# Reading a nanobody interface on a monooxygenase

Let's begin with an arginine. It sits on a strand of our target, a monooxygenase from the Terrabacteria group, and offers a binder a positive charge, a long stem to lean on and a backbone for hydrogen bonding. Nearby runs a helix bearing hydrophobic side chains and a glutamate.

Here is the target: MSNNVELEKGFNNKCGVTLSDSVEGRVIADIMREKPDVVVTLFPALIRIDGVGKLEFLMEEISEELGRDFDPYSFQVEMSTHYGRMIMLDDKILLFADPEEAMQYIL

And here is the starting nanobody: QVQLVESGGGLVQAGGSLRLSCAASGFTDSIDFYAWFRRAPGKEREFVAAILVSSGSAFYTDSVKGRFTISRDHAKNTVSLQMNSLRPEDTAVYYCATMLINGIGLYWGQGTRVTVSA

The two are predicted to dock like this:
């Protein structure tokens, strides 16, 4: 059972965002690059951040690194697109590869 | 983009049944799952049931298990909530909600009122 789930997760278990190559985008990328199972890829004018299973963007971490308040609206300004199920909370943004995990925030 | 229209609410005596429906239109090919929530007078909105489009798997809050059944009609892009053995505690406005594949958060309908009298 777990082997079948791992195989399926390997095929469809990713989620990610594309951000502007801005001061804000680079700060987010630098923070996320240090997280396990996260890959940051730089393109001209764009930054991709890809994760396995889940990505968690903490507004407090970003705010501390920027030296000013950064909220979920500011994150949306930086994000041109994403793949996965995104949930925006006051203090963080969650992105899930698995729709069942995203449903937790229905409750 | 996507529009959700609930129907089927009304007044029913305790022990009775109602069937709620939610018709989806717009970008329905992008719908990932449907859910029903309810808000009772003076209380916070609570999850009732959900169904995944891809698998048909259904999920229920404990208080409705065995009494409520969520189902989906693929051809009509509708989801239904069959509510049996209704209790006064089920009195609420019931909301249909959906999440789009690669969407942000939930998209909500306007709600339909269910009143269960003793």

Every structure and outcome we discuss is a computer prediction, and none is measured. Residues are numbered sequentially along each chain, without an antibody scheme.

At the outset, the binder's CDR3 loop lies along target residues His82 to Met88, including our arginine, Arg85. CDR1, CDR2 and the framework meet the target's helical stretch, Pro99 to Leu107. Each candidate is made from the current lead, the best design so far, and compared with it.

## The helix face and the strand edge

We start in CDR2 with Leu52Phe, and the modelled interface deteriorates. The leucine rests against target Pro99 and Met103, whereas the phenylalanine variant cannot be placed with confidence. Both side chains are hydrophobic, so the ring's size or shape may be the trouble.

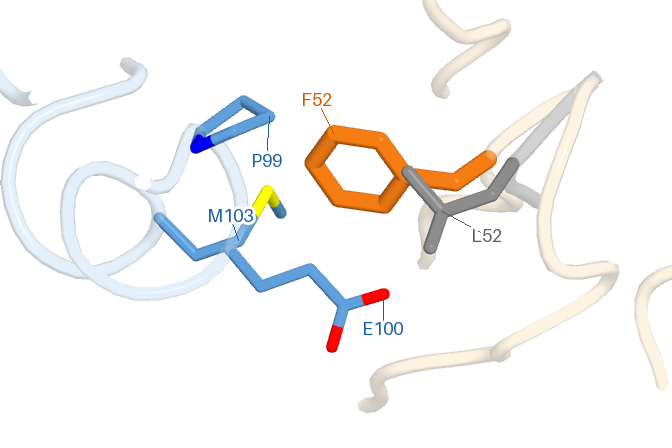
Leu52Phe, with the old side chain in gray, the new one in orange and target Pro99, Glu100 and Met103 in blue. The close-ups each come from a single predicted structure, whose polar contacts are dashed; the text counts only contacts that most of the models share.

Ile104Ser, in CDR3, comes out behind in the prediction. Isoleucine nestles among target His82, Met86 and Met88, and with serine no reliable arrangement emerges. A small hydroxyl probably cannot cover this methionine-rich patch.

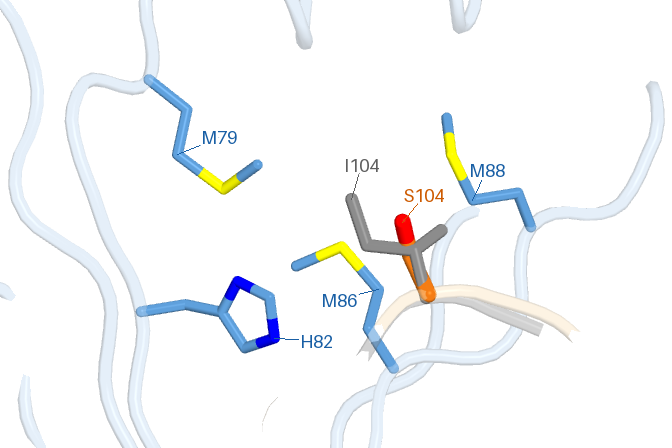
Ile104Ser beside target Met79, His82, Met86 and Met88.

With Phe59Ser, in CDR2, the modelled interface holds about level. The ring lies against target Glu100 and Met103, while serine only grazes Met103 and Gln104. Binder Ala50 now meets target Met103, which may compensate. We keep the starting design as the current lead.

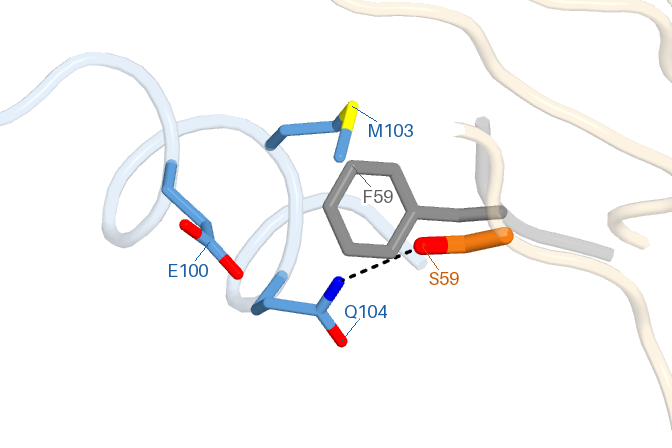
Phe59Ser near target Glu100, Met103 and Gln104.

Back in CDR3, Asn102His comes out behind in the prediction. The asparagine makes a backbone hydrogen bond with target His82, leans on Tyr83 and hydrogen-bonds to the backbone of Gly84. Histidine leaves the complex uncertain, suggesting that the compact amide has a geometry the ring cannot copy.

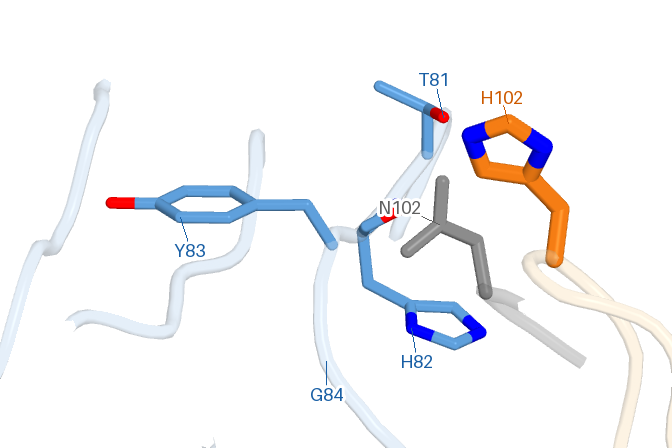
Asn102His with target Thr81, His82, Tyr83 and Gly84.

Phe33Glu/Leu106Val changes CDR1 and CDR3 together, and the modelled interface deteriorates. In the current lead, binder Phe33 covers target Met103 and Ile106, and binder Leu106 also meets that isoleucine. The candidate has no dependable placement. A charge on a greasy surface and a shortened side chain could each hurt, and we cannot separate them.

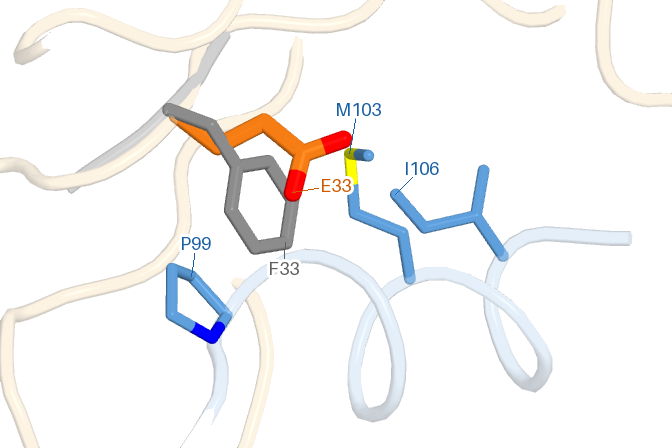
Phe33Glu, laid onto the earlier design's pose, with target Pro99, Met103 and Ile106.

The CDR3 mutation Gly103Tyr falls behind in the prediction. Glycine uses its backbone to hydrogen-bond with target His82 and the backbone of Met86, and with tyrosine the docking becomes unclear. Such a close approach between chains probably leaves little room for a side chain.

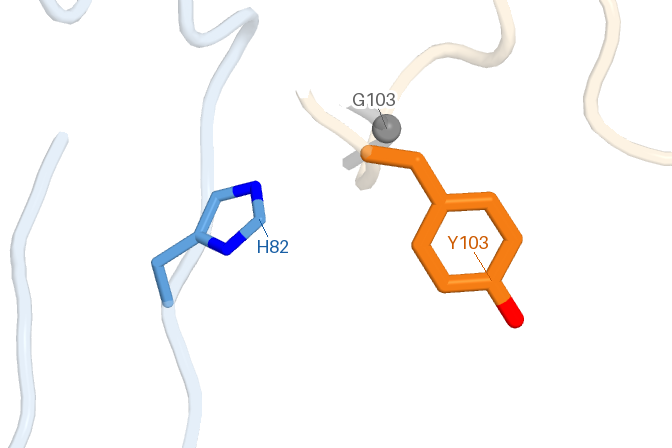
Gly103Tyr, laid onto the earlier design's pose, beside target His82.

## Around the target's charged residues

When we take Asp32Tyr, in CDR1, the modelled interface deteriorates. Aspartate forms a salt bridge with target Arg85, and the tyrosine variant finds no convincing position. A neutral ring cannot replace that charge pair, although its bulk may matter too.

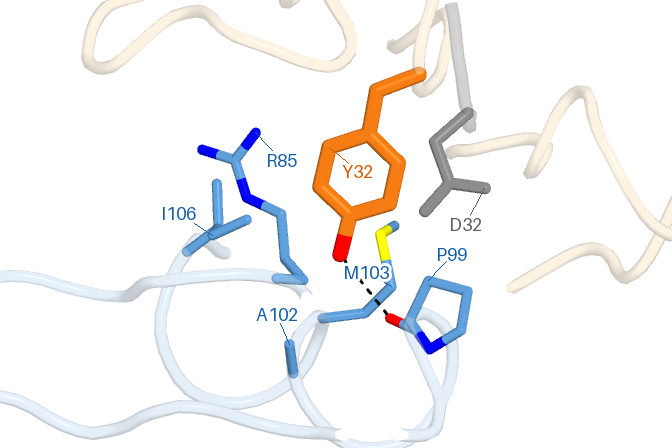
Asp32Tyr among target Arg85, Pro99, Ala102, Met103 and Ile106.

Met99His, in CDR3, comes out behind in the prediction. Methionine lies against target Arg85 and Ile87, while histidine gives no trustworthy structure for the complex. A flexible, nonpolar chain plausibly suits the arginine's stem and the isoleucine better than a polar ring does.

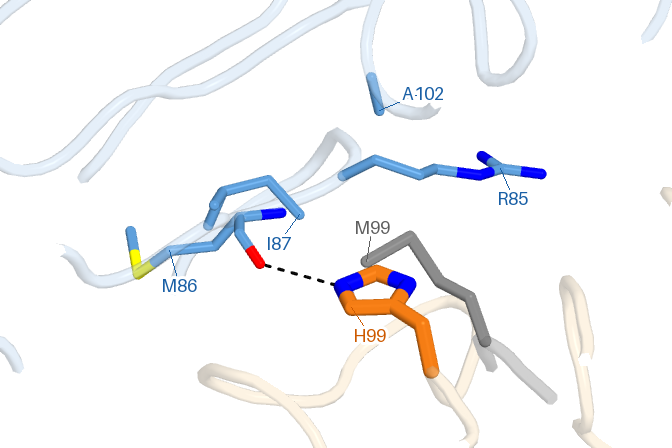
Met99His near target Arg85, Met86, Ile87 and Ala102.

With Ser57Arg, in CDR2, the modelled interface improves. Serine has no consistent partner, but the long, positive arginine reaches target Glu100 and forms a salt bridge, the likely source of the gain. Elsewhere, binder Asp32 settles against target Pro99, and binder Phe37 loses its contact with target Ile106. This candidate becomes the current lead.

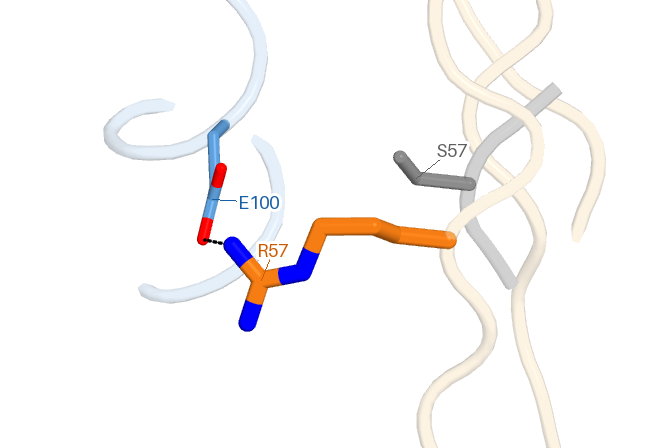
Ser57Arg and target Glu100.

## Along CDR3 and its neighbouring loops

Leu106Ile, in CDR3, comes out far behind in the prediction. The binder's leucine touches target Ile106, and its isomer leaves the binding arrangement unresolved. Isoleucine branches closer to the backbone, as does the valine we saw in a pair, so shape seems to matter beyond hydrophobicity.

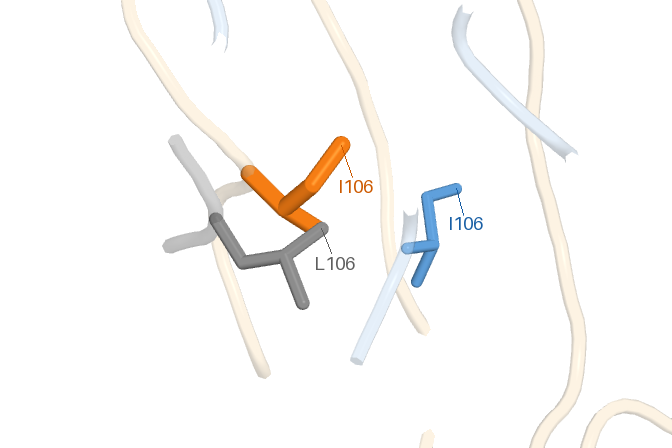
Binder mutation Leu106Ile opposite the target's own Ile106.

Asp32Ser/Gly103Glu spans CDR1 and CDR3, and the modelled interface deteriorates sharply. Binder Asp32 holds the salt bridge to target Arg85 and rests on both Arg85 and Pro99, while binder Gly103 pairs backbones with target Met86. The candidate cannot be docked reliably. Lost charge and a crowded strand both fit the earlier single mutations, but their shares here are unknown.

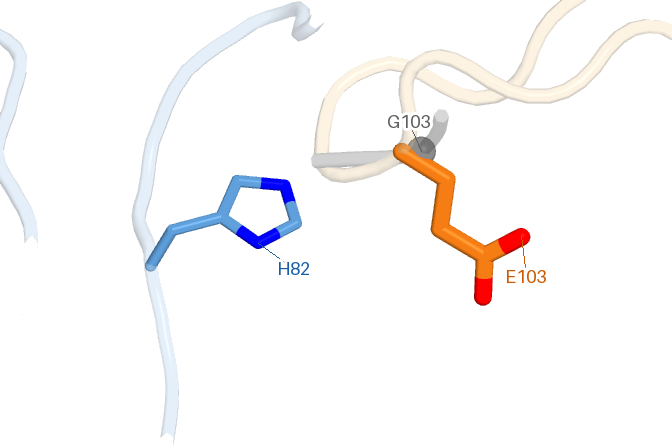
Gly103Glu, laid onto the earlier design's pose, next to target His82.

Ala58Leu/Ile101Val, in CDR2 and CDR3, comes out ahead in the prediction. Binder position 58 makes no lasting target contact before or after. At binder position 101, isoleucine only brushes target Arg85, whereas valine makes a backbone hydrogen bond with it. The smaller residue may let the loop sit closer, but neither mutation is tested alone. We carry both forward.

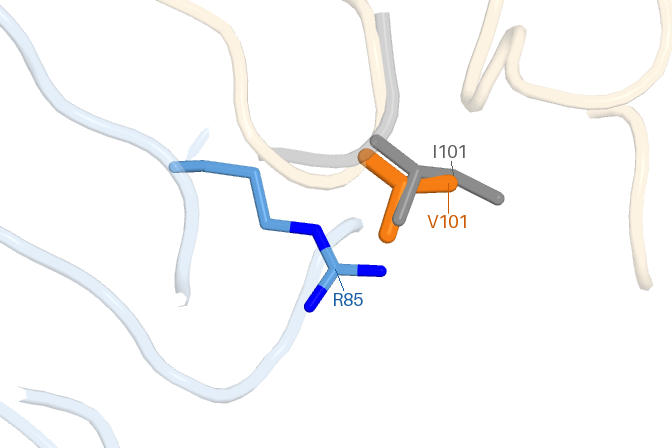
Ile101Val beside target Arg85.

## CDR1 and CDR2 over the helix

Under the CDR2 mutation Phe59Pro, the modelled interface deteriorates greatly. Phenylalanine sits against target Met103, which proline scarcely reaches. Remember that serine was tolerated here in the starting design, so losing the ring is an incomplete explanation. Proline, with its restricted backbone and missing amide hydrogen, may distort this part of the binder.

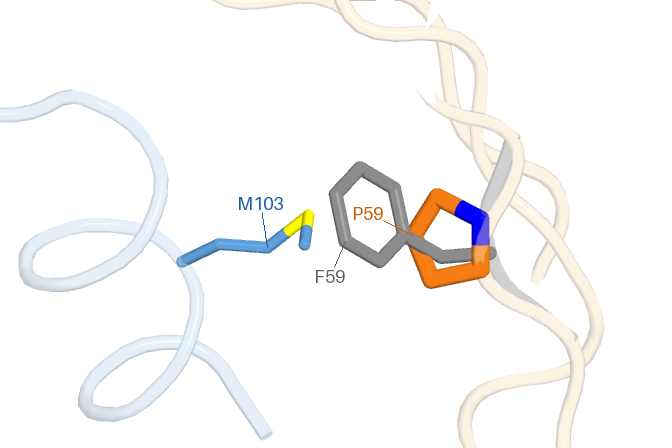
Phe59Pro near target Met103, with the old binder laid onto the new pose.

Asp32Tyr returns, now in the current lead, and lands far behind in the prediction. Aspartate contacts target Pro99 and pairs with Arg85, and tyrosine again leaves the binder's position in doubt. The salt bridge to target Glu100 apparently cannot stand in for this one.

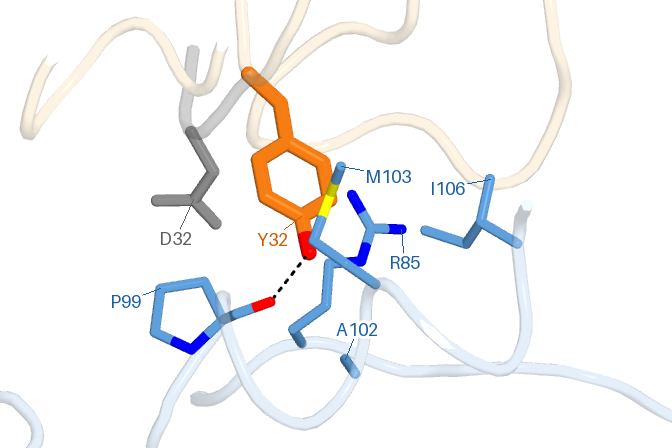
Asp32Tyr with target Arg85, Pro99, Ala102, Met103 and Ile106.

With Ala35Leu, also in CDR1, the modelled interface improves. Alanine just skims target Leu107, while leucine extends to Met103, probably filling spare hydrophobic space. Binder Phe33 gains contact with target Pro99 and Glu100, and binder Phe47 with target Met103. Binder Asp32 stops leaning on target Arg85 but keeps the salt bridge. Leu35 joins the current lead.

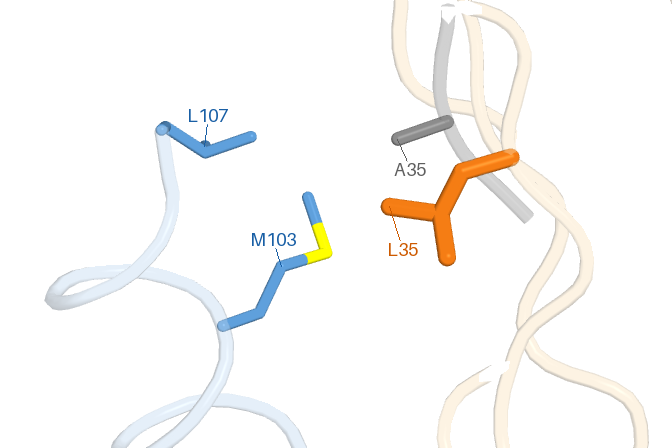
Ala35Leu with target Met103 and Leu107.

## Where CDR3 meets the target's arginine

Leu35His/Val101Asp, in CDR1 and CDR3, comes out behind in the prediction. Histidine makes only glancing contact with target Met103, where leucine fits closely. Aspartate keeps the backbone hydrogen bond to target Arg85 but loses valine's packing there, and no salt bridge appears despite the opposite charges. Either loss of packing could be responsible.

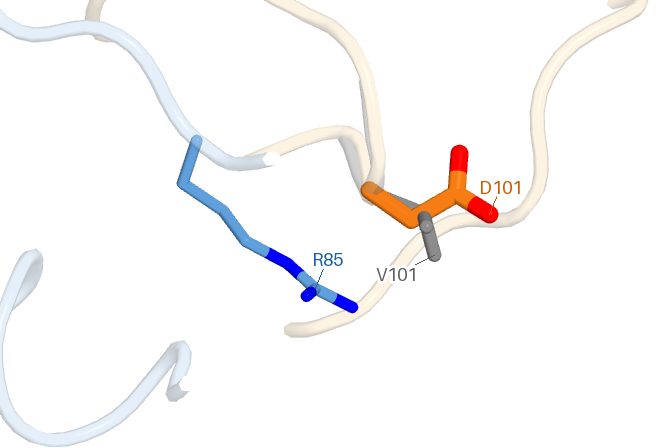
Val101Asp beside target Arg85.

Take Val101Arg on its own, and the modelled interface improves. Like valine, the binder's arginine lies against target Arg85 and makes a backbone hydrogen bond with it. The contacts therefore don't explain the gain, though they do warn us against assuming that like charges must clash. We keep this mutation.

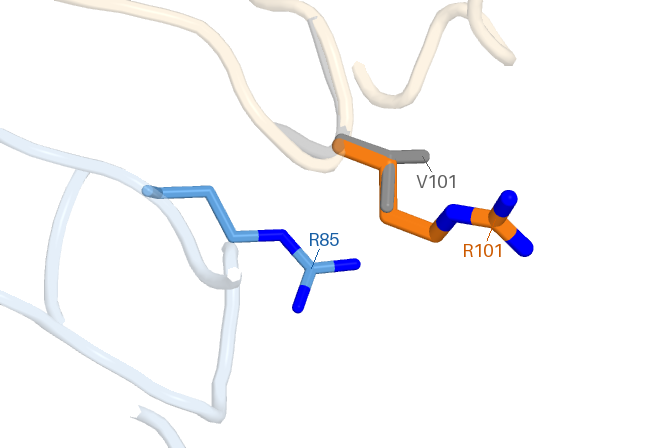
Val101Arg beside target Arg85.

Arg57Lys/Asn102Thr, in CDR2 and CDR3, comes out far behind in the prediction. Lysine preserves the salt bridge to target Glu100, and binder Phe59 gains contact with that glutamate. Threonine retains the backbone hydrogen bond with target His82 but gives up the Tyr83 contact and the bond to Gly84. That points toward Asn102Thr, in keeping with Asn102His, although lysine may contribute.

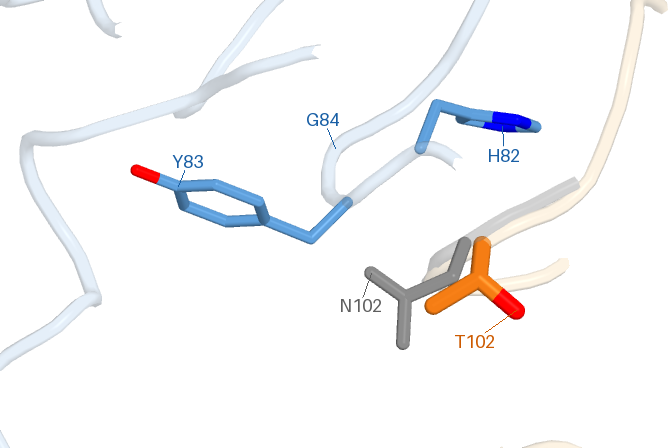
Asn102Thr with target His82, Tyr83 and Gly84.

## The whole interface

The best design overall carries Ala35Leu/Ser57Arg/Ala58Leu/Ile101Arg. It comes out far ahead of the start in the prediction, and its interface is modelled with confidence.

Its sequence is: QVQLVESGGGLVQAGGSLRLSCAASGFTDSIDFYLWFRRAPGKEREFVAAILVSSGRLFYTDSVKGRFTISRDHAKNTVSLQMNSLRPEDTAVYYCATMLRNGIGLYWGQGTRVTVSA

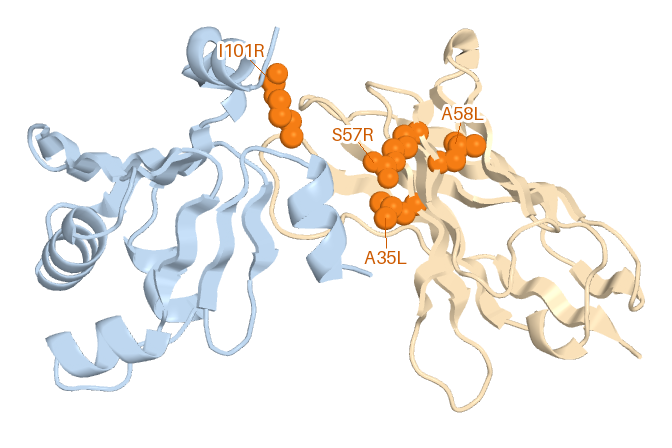
The whole final complex, with the target in pale blue, the binder in pale orange and the side chains that differ from the start as orange spheres.

So what does this target want? Along its strand, the predictions favor a close-fitting CDR3. Binder Gly103 and Gly105 pair with the backbone of target Met86, the amide of binder Asn102 reaches target Gly84, and hydrophobic side chains at binder positions 99 and 104 cover the neighbouring surface. They also favor an acid at binder position 32 for target Arg85 and a long positive side chain at binder position 57 for target Glu100. At binder position 101, arginine fares best of those tried.

Over the helix, the predictions favor hydrophobic cover for target Met103 and its neighbours, supplied by binder Phe33, Phe37 and Phe47 and leucines at 35, 52 and 106. In the binder, they argue against rings at 32, 52, 99 and 102, a large side chain at 103, a small polar one at 104, proline at 59 and branching next to the backbone at 106.